Biochemist: The target is a CARDB domain-containing protein from Pseudomonadota: MASGRLGTAAPPADTDTTVYTVPADTVATLNVAVVNRGDDAATVRVAVTPDAAPADADWIEYDVVIPAGGGVLERSGIVAGPGERVIVRDDAGTCTYRIHGFEGSA

The starting nanobody, numbered sequentially along its chain, is: QVQLVQSGGGLVQAGGSLRLSCAASVRGFSIVLLGWYRQAPGKQRELVADITSDGRTNYADSGKGRFTISRDNAKNTVYLQMNRLKPEDTAVYYCHALARGGIFETAWGQGTQVTVSS

This is the structural model for those sequences.
Amino acid sequence: MASGRLGTAAPPADTDTTVYTVPADTVATLNVAVVNRGDDAATVRVAVTPDAAPADADWIEYDVVIPAGGGVLERSGIVAGPGERVIVRDDAGTCTYRIHGFEGSA
Amino acid sequence: QVQLVQSGGGLVQAGGSLRLSCAASVRGFSIVLLGWYRQAPGKQRELVADITSDGRTNYADSGKGRFTISRDNAKNTVYLQMNRLKPEDTAVYYCHALARGGIFETAWGQGTQVTVSS
Repeated sequence: MASGRLGTAAPPADTDTTVYTVPADTVATLNVAVVNRGDDAATVRVAVTPDAAPADADWIEYDVVIPAGGGVLERSGIVAGPGERVIVRDDAGTCTYRIHGFEGSA
Repeated sequence: QVQLVQSGGGLVQAGGSLRLSCAASVRGFSIVLLGWYRQAPGKQRELVADITSDGRTNYADSGKGRFTISRDNAKNTVYLQMNRLKPEDTAVYYCHALARGGIFETAWGQGTQVTVSS
């Protein structure tokens, strides 16, 4: 079982990027913390999905505006099962994503 | 500390084929997911296909039926076989990896140009 910091990423602009996947036989309780490091506002998307591309119903944040200069977003209480992915995207390409929480037996 | 080195690509006539390769370094990491994205001029970088370590594949609609992703776990290399290429497949293709060394980290390849002439 793992707990604490589970992953980090700083994806390129406008790119739906898988940044975390729940291991086999695992249920994960996750928080996603996002900060905008850039000089311009960013729009942020976060999905939790079993698929490589999110369906409309998989988005939990969609084009949420995060101000420039260290603007922040946090989504907590995400529970995901084996093989589910966290997929993130920001239009500016200036956001850092941290995945933290707990991985327990399914 | 995952490094991705891409090869393949180039110029091909419509209807032709290309095979892209991407080799991943693996010291201290388990490579959980390998995939291919592409970015055409003025467009967003989009997923083309990915493959898990146990061999499960996913394909975007744009290349479904024409493109095949595969991986060689012994070489930590992912391949994209692209058949019946069309001019709209012209893009820079990027390799993507999700790896776990203690935590998950992502890595991107340097990009390779694919140009399909009509």

Structural biologist: All structures and binding effects here are computed, not measured.

Biochemist: Suppose R100F and F104L go into the binder's CDR3. Arg100 forms a salt bridge with target Glu103, while Phe104 contacts target Tyr20 and Thr21 and pairs its backbone with target Leu6 and Thr8. What happens?

Structural biologist: Binding would probably weaken sharply. Phe100 trades the salt bridge for contact with target Met1, and Leu104 keeps the backbone pairing but loses Thr21. Either loss could matter.

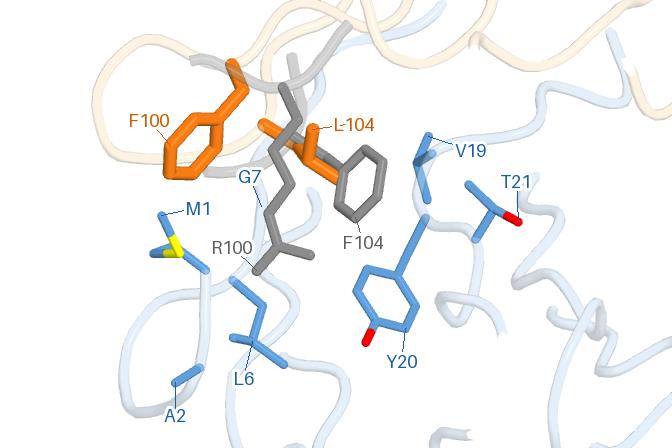
F104L and R100F near target Met1, Tyr20 and Thr21, with old side chains gray, new ones orange and target residues blue. Throughout, dashed lines are the polar contacts of just the one model drawn; some don't hold up in repeat predictions, and the text doesn't count them.

Biochemist: Are I103D and T106W beneficial? In CDR3, Ile103 lies against target Arg5, Leu6 and Gly7, and Thr106 against target Val19.

Structural biologist: No, they are predicted to be highly detrimental, with no reliable pose. Burying a charge or accommodating tryptophan may be costly.

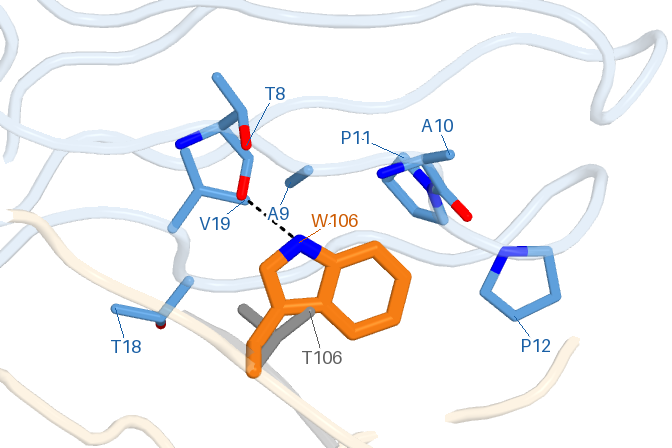
T106W near target Ala9, Pro11 and Val19.

Biochemist: Is binding preserved with R100G and T106I, replacing the binder's partners for target Glu103 and Val19?

Structural biologist: No, predicted binding falls steeply, and the placement is uncertain. Glycine removes the charge and may loosen the loop.

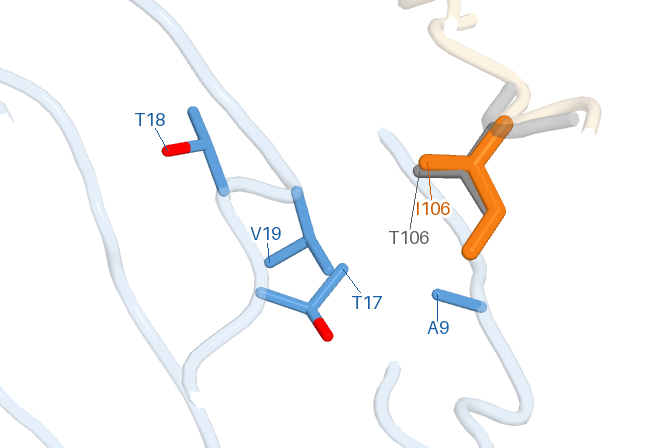
T106I near target Thr18 and Val19.

Biochemist: Suppose we combine N58L, where CDR2 touches target Ala52, with R100I at the salt bridge?

Structural biologist: Binding would likely be much weaker. No dependable complex emerges, so the cause is unclear, though both positions lose their polar groups.

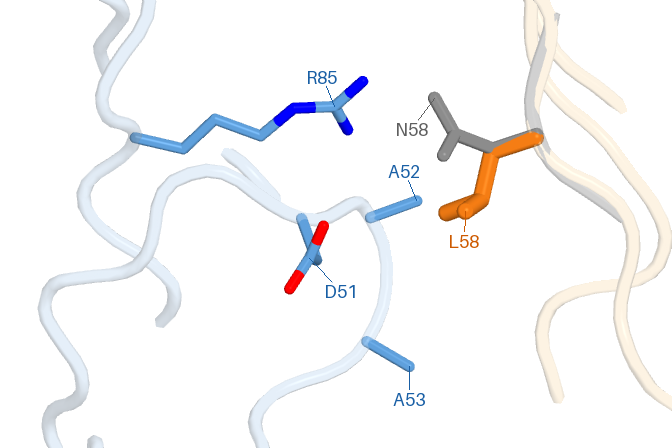
N58L, overlaid on the earlier pose, near target Ala52 and Ala53.

Biochemist: Do L98S and R100N help? Besides the bridging arginine, this replaces CDR3's Leu98, which rests on target Val19, Tyr20 and Thr21.

Structural biologist: No, the prediction is far worse, without a settled pose. Serine probably covers that strand poorly, and asparagine lacks the charge.

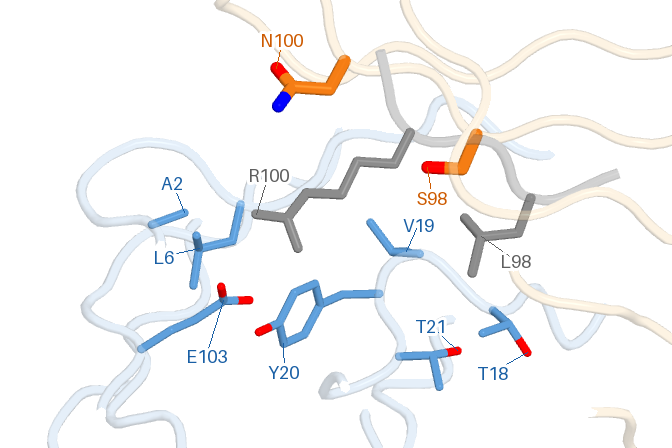
L98S and R100N near target Val19, Tyr20, Thr21 and Glu103.

Biochemist: Does binding survive L33Y and D50M? CDR1's Leu33 touches target Thr18 and Arg85, and CDR2's Asp50 forms a salt bridge with that arginine.

Structural biologist: It is predicted to drop greatly, with no trustworthy orientation. Arg85 may be left crowded and without a countercharge.

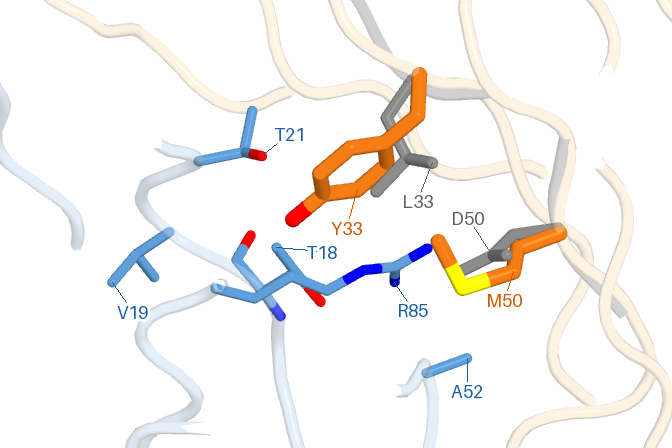
L33Y and D50M, overlaid on the earlier pose, near target Thr18 and Arg85.

Biochemist: Suppose D50E lengthens the partner of target Arg85, and I103V shortens the residue against target Arg5 through Gly7?

Structural biologist: Binding would probably weaken greatly. Glu50 keeps the bridge and reaches target Ala52, but Val103 loses Gly7. Binder Leu33, Leu47 and His96 also lose contacts, suggesting that fit matters alongside charge.

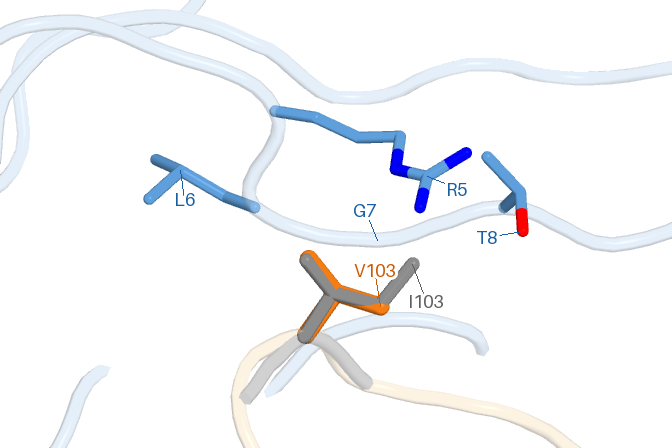
I103V near target Arg5, Leu6 and Gly7.

Biochemist: Are F104Q and T106N beneficial? The old residues sit against target Tyr20 and Thr21, and Val19, respectively.

Structural biologist: Yes, they are predicted to help, and this mutant becomes the current lead. Gln104 retains the backbone pairing and Tyr20 contact while adding a hydrogen bond to Thr21's backbone. Asn106 still touches Val19. Satisfying an exposed backbone group may explain the gain, though neither replacement is isolated.

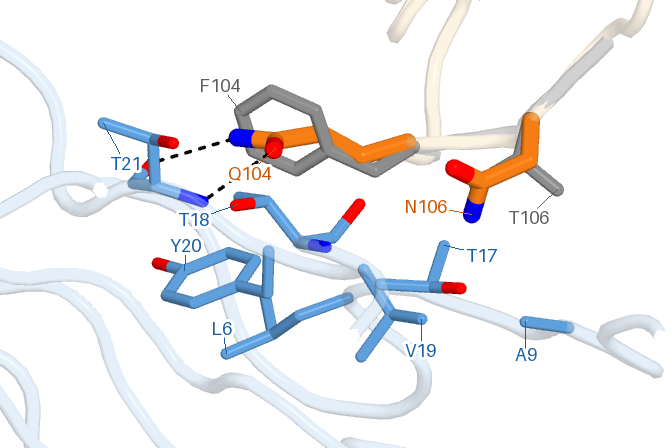
F104Q and T106N near target Val19, Tyr20 and Thr21.

Biochemist: Is that lead's binding preserved with H96N and Q104N? CDR3's His96 touches target Thr17, and Gln104 makes the contacts just described.

Structural biologist: No, predicted binding is much reduced. Asn96 has no stable partner, while Asn104 keeps glutamine's contacts. Binder Asn106 leaves Val19 for a hydrogen bond to target Thr18's backbone. These modest shifts don't clearly explain the drop.

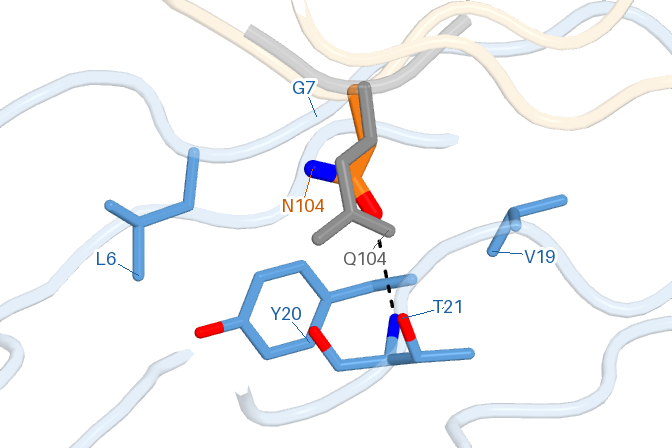
Q104N near target Leu6, Tyr20 and Thr21.

Biochemist: Suppose D50R and L98R replace the residues facing target Arg85 and target Val19 and Tyr20?

Structural biologist: Binding would likely suffer badly, and no convincing pose appears. Arg50 could repel Arg85, while Arg98 puts charge on a largely nonpolar patch.

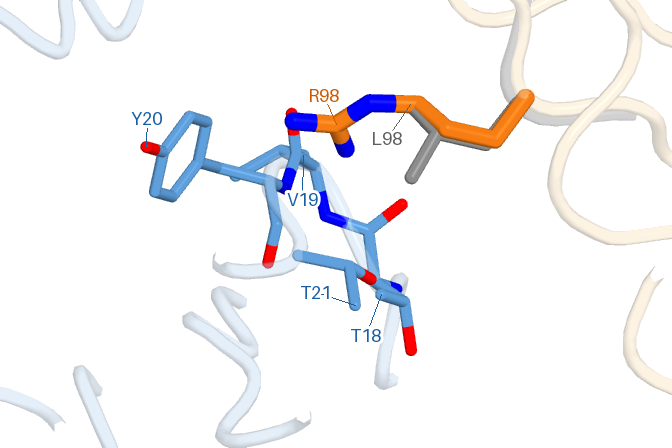
L98R, overlaid on the earlier pose, near target Val19 and Tyr20.

Biochemist: Do L33N and E105L help? Leu33 rests on target Thr18 and Arg85, and CDR3's Glu105 only grazes target Thr8.

Structural biologist: No, they are predicted to be very harmful. Asn33 merely brushes target Thr21 and Arg85, and Leu105 remains peripheral. Looser packing at 33 is a plausible cause.

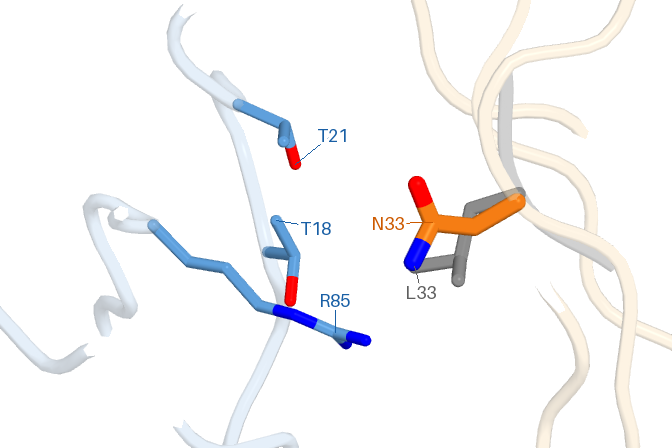
L33N near target Thr18, Thr21 and Arg85.

Biochemist: Is binding retained with D50G and N106Y, replacing the partners of target Arg85 and Val19?

Structural biologist: No, it falls heavily in the prediction, leaving the pose unresolved. Glycine cannot form the salt bridge, and tyrosine may be too bulky.

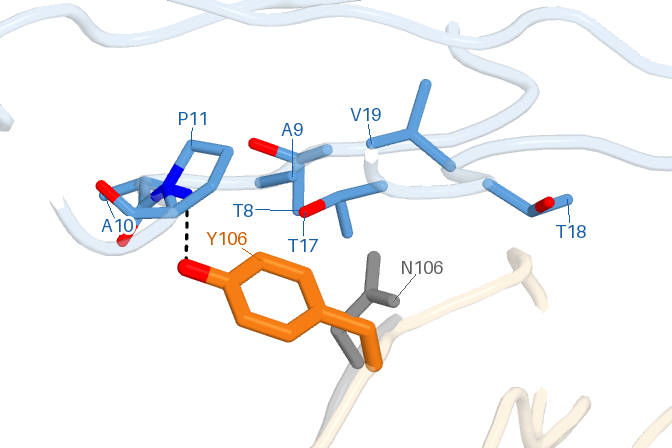
N106Y near target Ala9, Thr18 and Val19.

Biochemist: Suppose D50L and R100I replace the residues paired with target Arg85 and Glu103?

Structural biologist: Expect much weaker binding. There is no credible pose, plausibly because both salt bridges are removed.

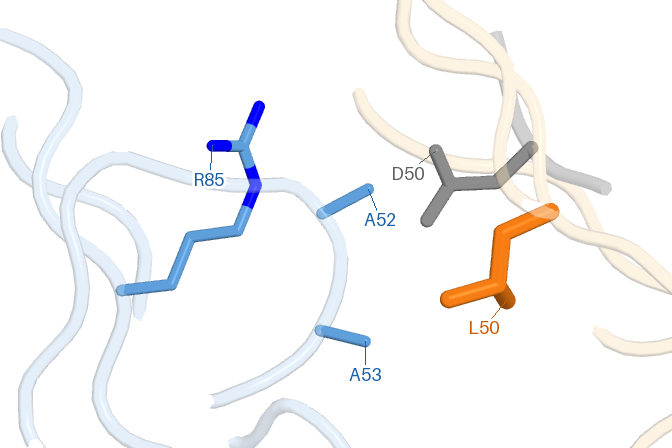
D50L near target Ala52 and Arg85.

Biochemist: Are L33I and N58Y beneficial? Leu33 contacts target Thr18 and Arg85, and Asn58 contacts target Ala52.

Structural biologist: Yes, predicted binding improves, so both join Gln104 and Asn106 in the current lead. Ile33 keeps leucine's partners, while Tyr58 spans target Ala52 and Ala53. The ring's broader coverage of that loop may help, although isoleucine could contribute. The gain comes despite binder His96 losing Thr17 and Asn106 losing Val19.

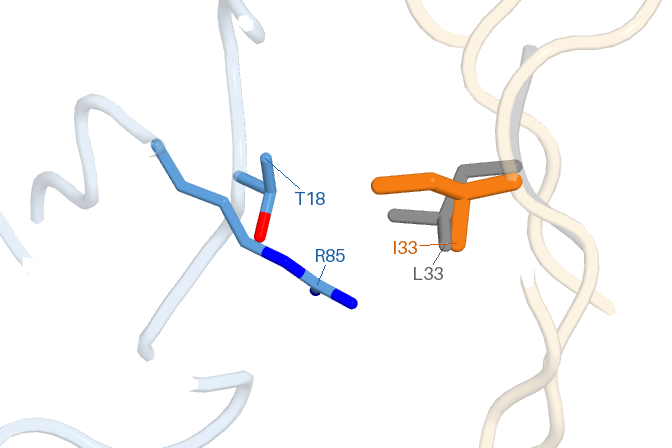
L33I near target Thr18 and Arg85.

Biochemist: Is binding preserved with Y58R and N106W? Tyr58 covers those alanines, and Asn106 now hydrogen-bonds to target Thr18's backbone.

Structural biologist: No, predicted binding is far lower, with no reliable placement. Arginine may suit the alanines poorly, and tryptophan may crowd its site.

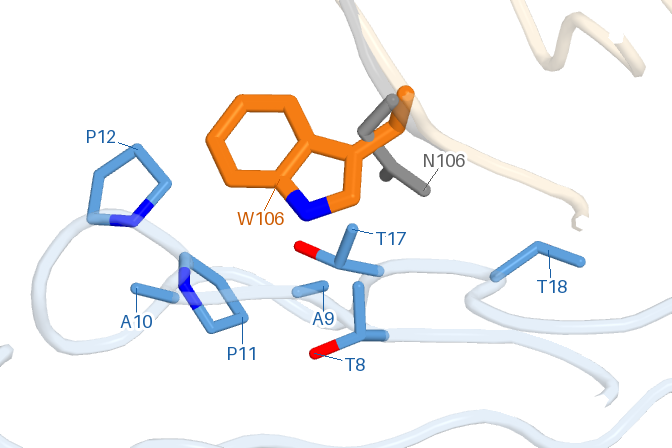
N106W near target Ala9, Pro11 and Thr18.

Biochemist: Suppose we introduce I33H and R56A? Ile33 contacts target Thr18 and Arg85, while CDR2's Arg56 skims target Gly83.

Structural biologist: Probably little change, so the current lead stays. His33 both touches and hydrogen-bonds to target Thr21 and Arg85, perhaps compensating for losing Thr18. Ala56 makes no lasting contact.

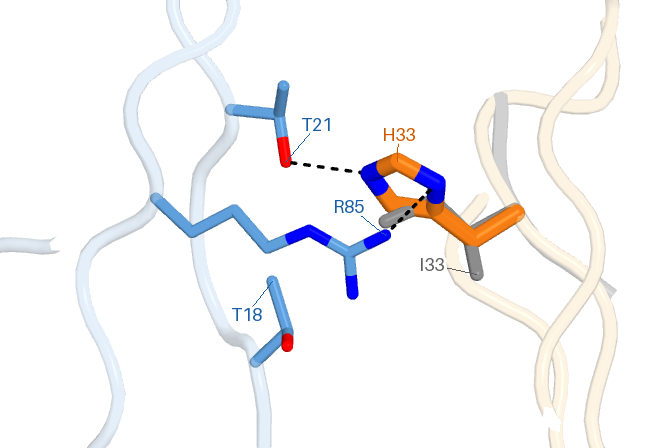
I33H near target Thr18, Thr21 and Arg85.

Biochemist: Do I33A and Y58N help, shrinking the residues against target Thr18 and Arg85 and against target Ala52 and Ala53?

Structural biologist: No, they are predicted to be strongly detrimental, and the pose is uncertain. Earlier leads accommodate Asn58, so I suspect a gap left by Ala33 adds to the loss of the ring.

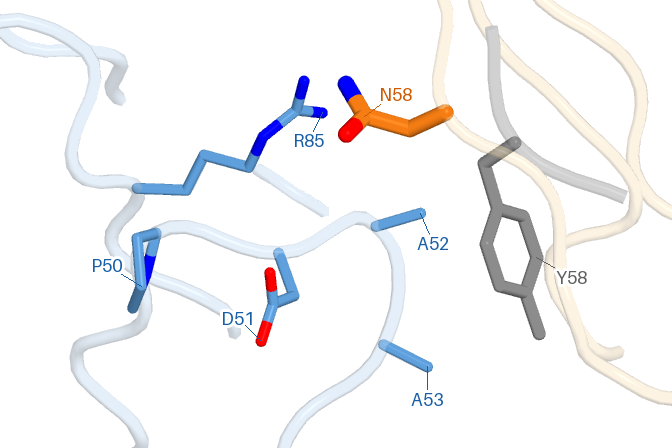
Y58N near target Ala52 and Ala53.

Biochemist: Is binding preserved with I33V and R100P? Ile33 has the same partners, while Arg100 in this lead only brushes target Pro23.

Structural biologist: No, a large reduction is predicted. Val33 keeps Arg85 but loses Thr18, and Pro100 has no steady contact. Proline may reshape CDR3, since binder Ile103 loses target Leu6 and Glu105 gains a salt bridge with target Arg5.

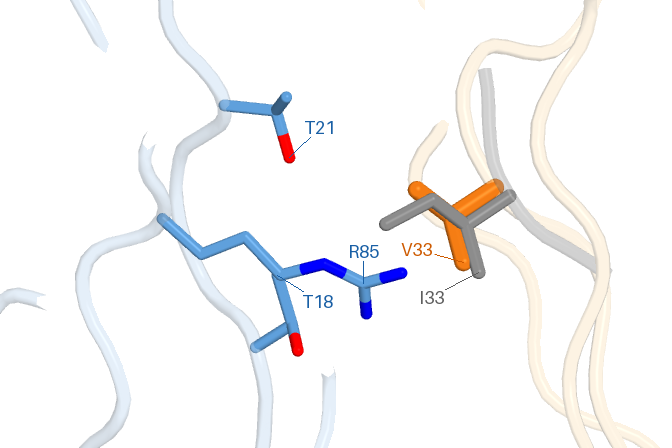
I33V near target Thr18 and Arg85.

Biochemist: Which design is best overall?

Structural biologist: The one carrying L33I, N58Y, F104Q and T106N, with a confidently modelled interface and far better predicted binding than the start: QVQLVQSGGGLVQAGGSLRLSCAASVRGFSIVILGWYRQAPGKQRELVADITSDGRTYYADSGKGRFTISRDNAKNTVYLQMNRLKPEDTAVYYCHALARGGIQENAWGQGTQVTVSS

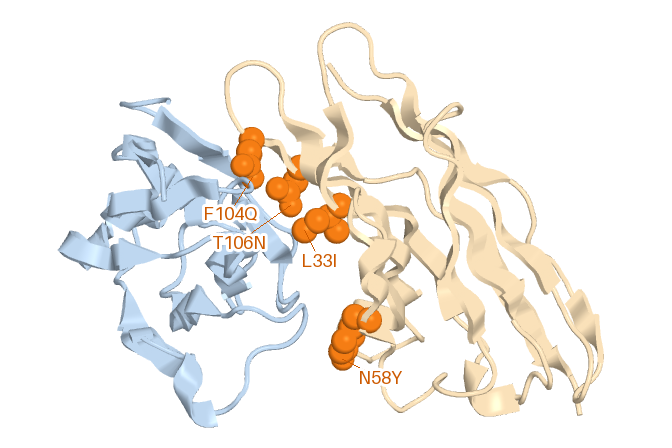
The final complex, with the target pale blue, the binder pale orange and the changed side chains as orange spheres.

Biochemist: What does this target want from a binder?

Structural biologist: The predictions favor a CDR3 that lies along the target's strands, with Leu98 on Val19 through Thr21 and Ile103 on Arg5 and Leu6. They favor small or medium amides that reach target backbone: Gln104 to Thr21 and Asn106 to Thr18.

Around target Arg85, they favor a short acid, Asp50, and a medium-sized residue at binder position 33, with isoleucine preferred and histidine apparently tolerated. An aromatic ring at 58 suits the target's alanine loop. The unchanged framework contributes too, with binder Tyr37, Gln44, Arg45 and Trp108 holding the target's Pro12 to Asp16 loop.

They disfavor small residues at 33, large rings at 106, and replacing Asp50 or Leu98. Every mutant lacking Arg100 also fares badly, although the final design doesn't show its salt bridge. Because all replacements come in pairs, these preferences for individual positions remain inferences.